The target is a TetR-like C-terminal domain-containing protein from Paenibacillus.

Target sequence: MSPRIGLNLQMIVQTAIAIADEHGVQAVTLAVLAQQLKVRSPSLYNHIDGLPGLRREMALAGLHQLKETVMIAAVGRAGDMAIREIFRAYLNFVRKHPGLYEATLYVPEQPDEQLEQLHQNILDLVIQVLSAYHLTDEQLIHATRGLRSVLHGFSSLERSNGFALKEDVDESFEWILNVYVQGLKAMGTTTGA

Starting minibinder sequence: QSIDEKNEKRIKRYVKQYAKSKGDEKTLKRIREILKDLFNSSSEENRELAVKLAFLLVKLEEQ

Modelled complex:
Amino acid sequence: MSPRIGLNLQMIVQTAIAIADEHGVQAVTLAVLAQQLKVRSPSLYNHIDGLPGLRREMALAGLHQLKETVMIAAVGRAGDMAIREIFRAYLNFVRKHPGLYEATLYVPEQPDEQLEQLHQNILDLVIQVLSAYHLTDEQLIHATRGLRSVLHGFSSLERSNGFALKEDVDESFEWILNVYVQGLKAMGTTTGA
Amino acid sequence: QSIDEKNEKRIKRYVKQYAKSKGDEKTLKRIREILKDLFNSSSEENRELAVKLAFLLVKLEEQ
């Protein structure tokens, strides 16, 4: 059966994501992508603006999926449970799509409204969930930075085999999640006193 | 377009139903499925609707 004709942006991006998830973002080159898609490199330029354009499209795809993941995790939940489900869903996303997650860390050379909007959507949702803890506006910023730092740091260490001791990594994840939640409660109670 | 309007009407109905009987897991499951469909829509308007409705539902739960 002859292969289908009709290269499109979605096929290019999904193939790039698969390469990244298996071999890391650095393995995604236009040459490797063209080989995997069984096309010649000029065909890719009809759809993407070089490697930087591909990196941008991968970042958009990853942030769209991360946004969906976080928003679905929060719906129908409040307070501690919303935070716990966000943490767990985020970690599951990174475990399932480590290369796609790495691609979300792309920093464009110039401001990019689409990327900024996706980041803002995720931030606004996290802030709304954190409002249950009666934090000040400044504390909310610190808490969102804390949430991202814990999730990114844990995920990055796990991916790089940074947890070499025998203790169960999932138990460590739940332990730090509990520390974070108890910290939120303590900070809000202190300011409310 | 008519699919977009149908989805918006469905979500508004389920949000109202959820508010009346907070905690109904069957209604929540249907709402999450609708949101997944809207997030995966090719329509930017549908994706924006999904964001707005997710925020609304989270806000209702926090109150």

All structures and binding outcomes here come from computation, and none from experiment.

Trial 1 swaps L to E at binder position 57. With this swap, the complex is predicted to form less readily. L57, on the binder's third helix, rests against target V75, while the variant has no reliable modelled placement. A charged carboxylate is probably a poor partner for that nonpolar valine. The starting design remains the parent sequence, the one that each trial modifies and is compared with.

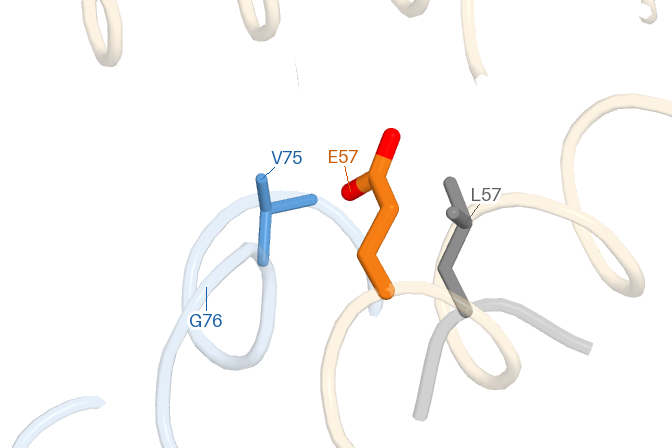
L to E at position 57 near target V75 and G76, with the old side chain gray, the new one orange and target residues blue. Each close-up shows one of several predicted models, with close polar atoms joined by dashes; only those that persist from model to model count as bonds in the text.

Trial 2 swaps Y to S at position 18, N to W at 40 and L to R at 57. This variant's interface is predicted to bind worse. In the parent sequence, Y18 only grazes target G76, and N40 only grazes target E68. The variant's position on the target is uncertain. Putting a charge beside target V75 again is a plausible cause, but the three swaps cannot be separated.

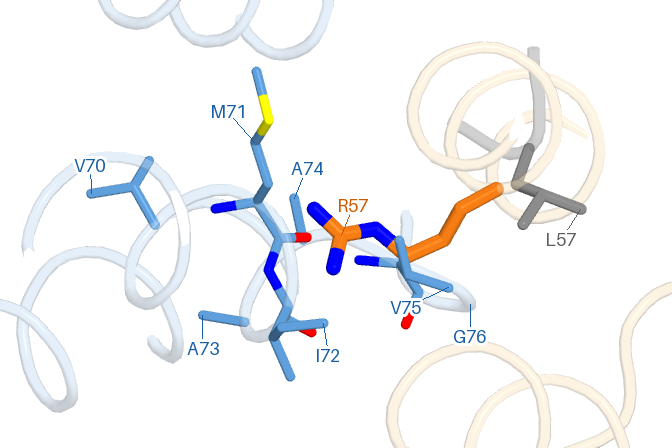
L to R at position 57, laid onto the earlier design's pose, beside the target stretch from V70 to G76.

Trial 3 swaps L to F at position 35. Relative to the parent sequence, the predicted interaction is weaker. L35 reaches target V75 from the binder's second helix, and with phenylalanine there, no trustworthy arrangement emerges. Both side chains are hydrophobic, so the ring's size or shape may be the difficulty.

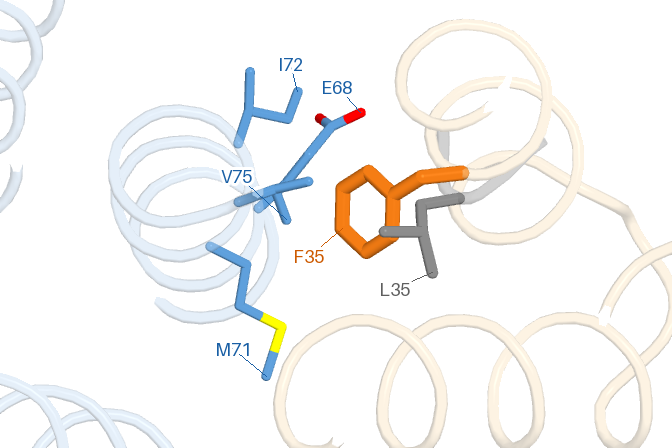
L to F at position 35, with target E68, M71, I72 and V75.

Trial 4 swaps A to M at position 54. The swap is predicted to destabilize the complex. A54, on the third helix, lies against target M71, and the variant cannot be placed with confidence. Alanine lets a helix approach closely, and a long methionine may find no room.

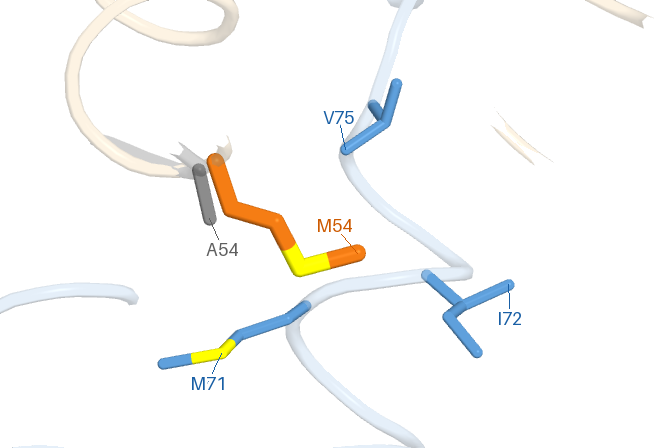
A to M at position 54, with target M71, I72 and V75.

Trial 5 swaps A to V at position 54, L to E at 57 and E to F at 62. With these swaps, the complex is expected to form less readily. Binder E62 only brushes target A78, Q128 and V129, and the variant's new contacts are uncertain. Glutamate at 57 already hurts alone, so little can be learned about the other two swaps.

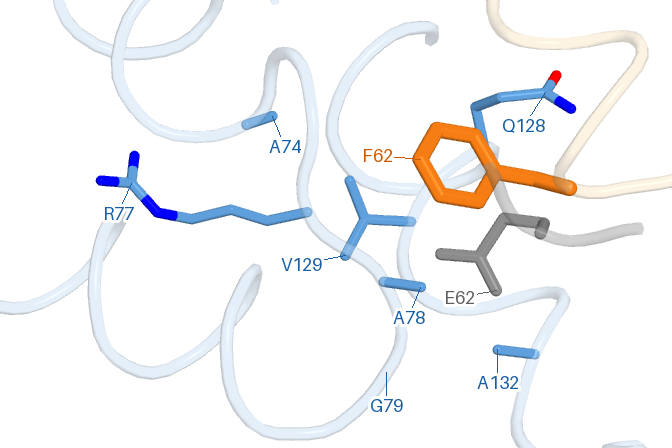
E to F at position 62, near target R77, A78, Q128 and V129.

Trial 6 swaps L to T at position 28, N to R at 40 and V to T at 51. This variant's interface is predicted to bind far better. On the second helix, R40 turns a glancing contact with target E68 into packing and a salt bridge. On the third, T51 keeps valine's contact with target M71 and adds a hydrogen bond to target K67, since threonine offers a hydroxyl in a similar shape. Binder L28 sits against target G76, whereas T28 only skims V75 and G76.

The new polar pairings are a likely source of the gain, though no swap is tested alone. All three are carried into the new parent sequence.

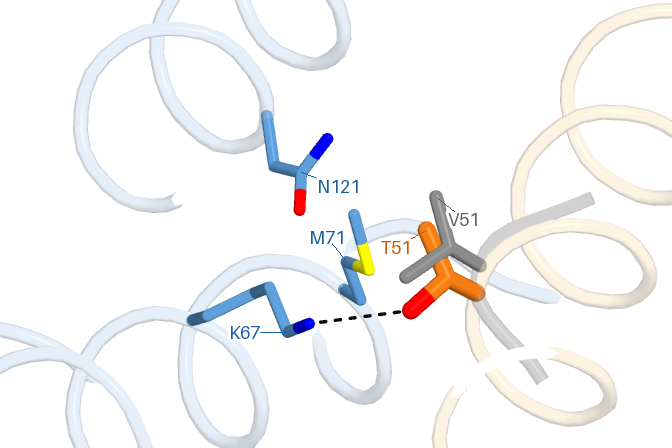
V to T at position 51, with target K67, M71 and N121.

Trial 7 swaps E to A at position 61. Relative to the parent sequence, the predicted interaction is stronger. E61, near the end of the third helix, lies against the target loop at G76, R77 and A78, and A61 keeps the contacts with G76 and R77. The glutamate makes no salt bridge with that arginine, so alanine may spare the cost of burying an unpaired charge. The swap joins the parent sequence.

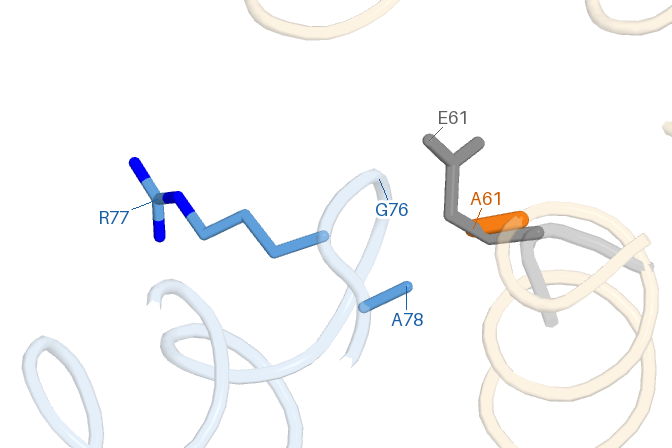
E to A at position 61, beside target G76, R77 and A78.

Trial 8 swaps E to N at position 62. The swap leaves the predicted stability of the complex about the same. E62 makes only faint contact with target A78, Q128, V129 and S131, while N62 forms a hydrogen bond to the backbone of Q128. At the edge of an interface, such a bond may merely replace one to water. The parent sequence keeps E62.

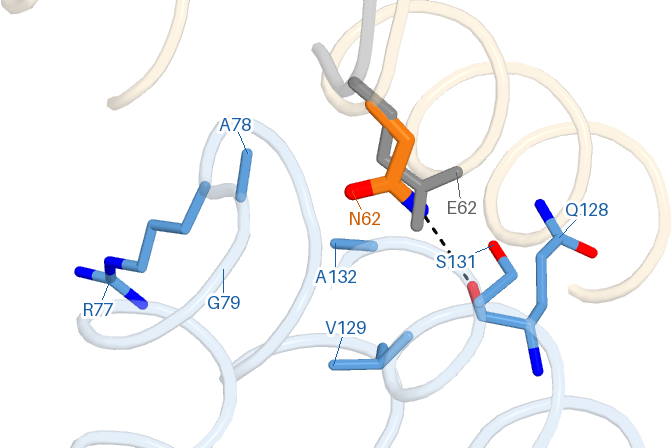
E to N at position 62, near target A78, Q128, V129 and S131.

Trial 9 swaps R to E at position 32, R to H at 47 and L to W at 57. With these swaps, the complex is predicted to form far less readily. Binder R32, on the second helix, lies along target I72 and V75 and hydrogen-bonds to the V75 backbone, despite being close to the like charge of target R77. Binder R47 hardly reaches target H64. The variant has no dependable placement. Glutamate cannot donate arginine's hydrogen bond, and tryptophan may crowd target V75, so either could contribute.

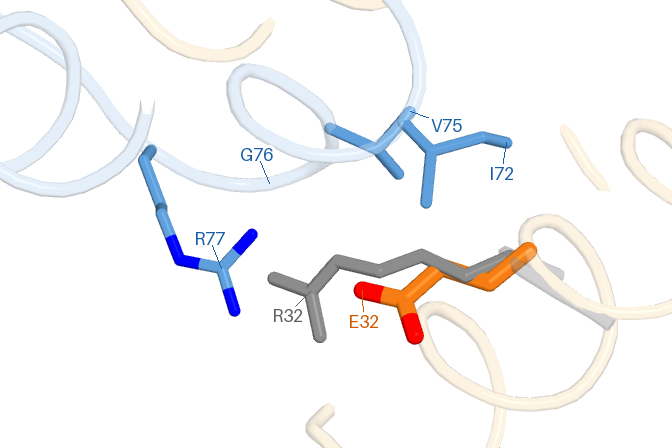
R to E at position 32, with target I72, V75, G76 and R77.

Trial 10 swaps F to L at position 39. This variant's interface is predicted to bind worse. F39, on the second helix, spans target E68, M71 and I72, but L39 reaches only E68 and M71. Binder A61 also loses its contact with target R77. The broad ring seems to cover this surface more fully than leucine can.

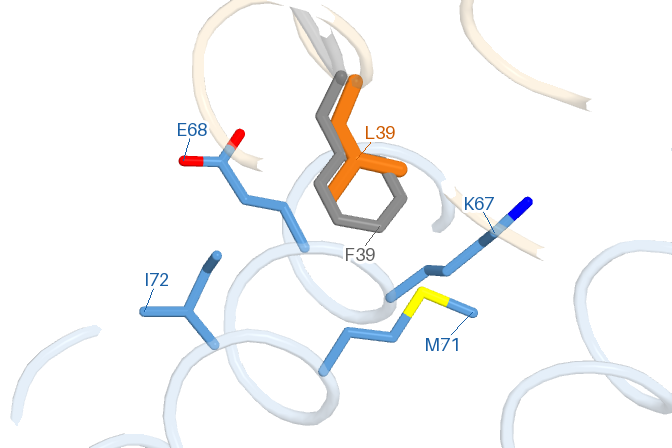
F to L at position 39, with target K67, E68, M71 and I72.

Trial 11 swaps L to M at position 35, L to F at 57 and V to F at 58. Relative to the parent sequence, the predicted interaction is much weaker. M35 still meets target I72 and V75, and F57 still meets V75. Binder V58 nestles among target A74, V75, L125 and Q128, whereas F58 keeps only Q128 and shifts to R77, A82 and V129. Binder Y18, which rests on target G76 in the parent sequence, loses that contact. The ring at 58 may be too large for valine's niche, though it is not tested alone.

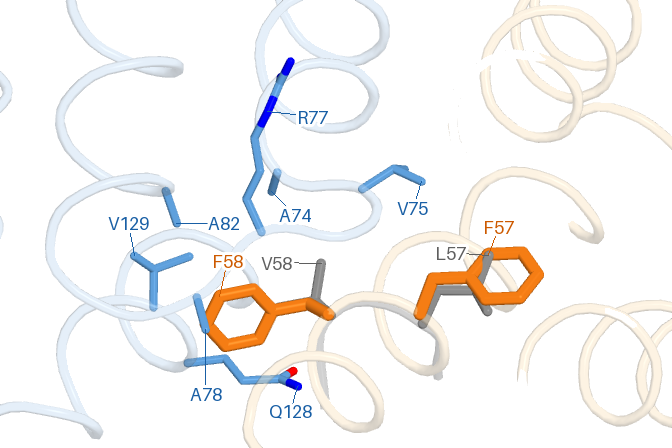
V to F at position 58 and L to F at 57, near target A74, V75, R77, A82, Q128 and V129.

Trial 12 swaps Y to N at position 18, F to L at 39 and K to E at 59. Together they are predicted to destabilize the complex greatly. The variant's contacts cannot be read reliably, but it gives up the rings that rest on target G76 and I72. Binder K59 has only marginal contact with target Q128. The loss is larger than with leucine at 39 alone, suggesting that at least one of the other swaps adds to it.

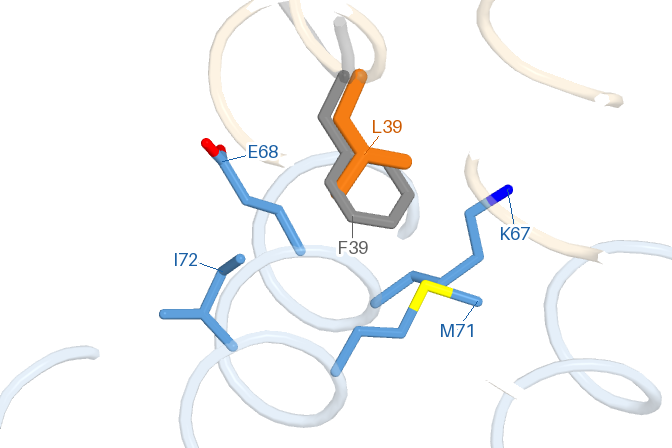
F to L at position 39, beside target K67, E68, M71 and I72.

Trial 13 swaps Y to T at position 18, R to E at 32 and R to K at 40. With these swaps, the complex is expected to form far less readily. They replace the binder side chains that meet target G76, the V75 backbone and E68, and no convincing arrangement results. Lysine could in principle still pair with target E68, but the individual effects are unknown.

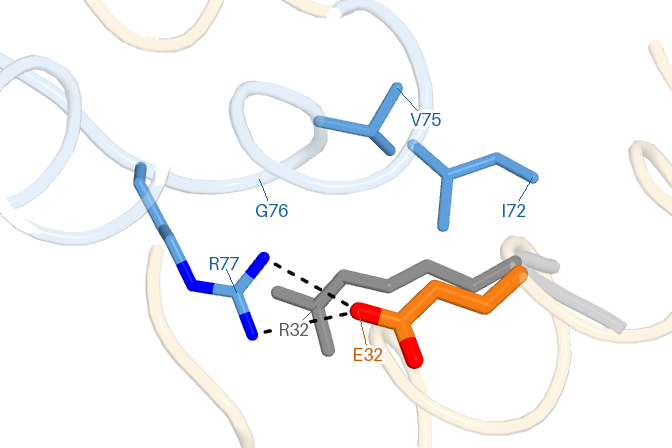
R to E at position 32, beside target I72, V75, G76 and R77.

Trial 14 swaps R to Y at position 32. This variant's interface is predicted to bind far worse. Like arginine, Y32 touches target V75 and hydrogen-bonds to its backbone. It also replaces the like-charge approach to target R77 with a hydrogen bond, but loses contact with I72. That lost packing may matter, although the contacts do not explain so large a drop.

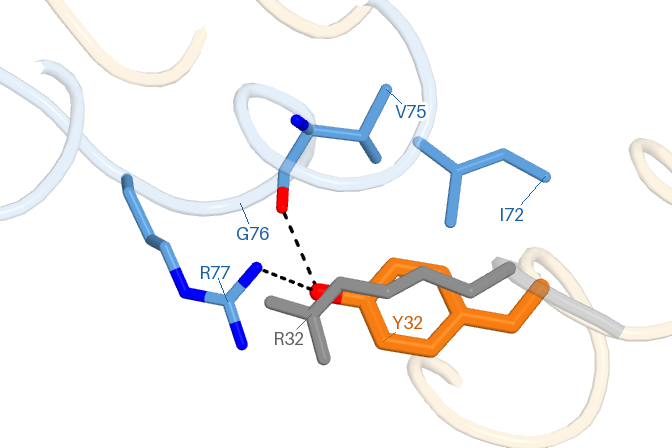
R to Y at position 32, with target I72, V75, G76 and R77.

Trial 15 swaps R to E at position 30. Relative to the parent sequence, the predicted interaction is neither clearly stronger nor weaker. Neither side chain makes steady contact with the target from this spot on the second helix, which probably explains why the charge reversal is tolerated. The parent sequence keeps R30.

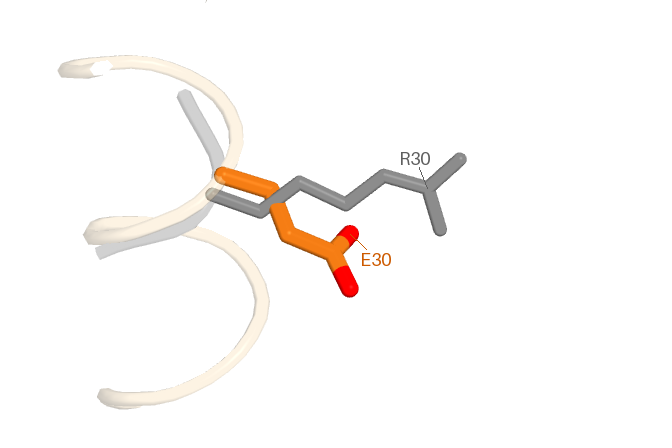
R to E at position 30, with no target residue close enough to be drawn.

The best design overall comes from trial 7 and carries L to T at position 28, N to R at 40, V to T at 51 and E to A at 61. Its interface is modelled with confidence, and it is predicted to bind far better than the starting design.

Final sequence: QSIDEKNEKRIKRYVKQYAKSKGDEKTTKRIREILKDLFRSSSEENRELATKLAFLLVKLAEQ

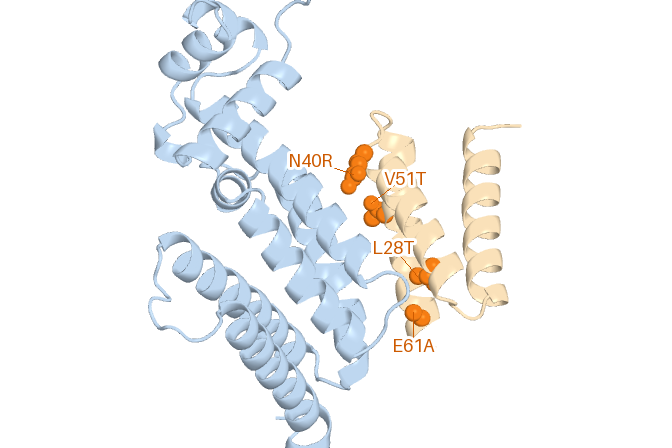
The whole final complex, with the target pale blue, the binder pale orange and side chains that differ from the start as orange spheres.

Against this target, the predictions favor a closely fitted hydrophobic center over target M71, I72, V75 and L125. The binder supplies it with leucines at 35 and 57, a small alanine at 54, an aromatic ring at 39 and a compact valine at 58. Binder K36 and F55 also contribute contacts but are never varied.

Around that center, the predictions favor arginine at binder position 32 despite the nearby target R77, and a small, uncharged residue at 61 against the target loop. The favored design also pairs binder R40 with target E68 and binder T51 with target K67, though these arrive together with T28. Binder Y18 rests on target G76, and its importance is never isolated.

The predictions argue against charge at binder position 57, extra bulk at 35, 54 and probably 58, trading the ring at 39 for leucine, and replacing R32 with tyrosine or, less certainly, glutamate. The single swaps tried at binder positions 30 and 62 make little predicted difference.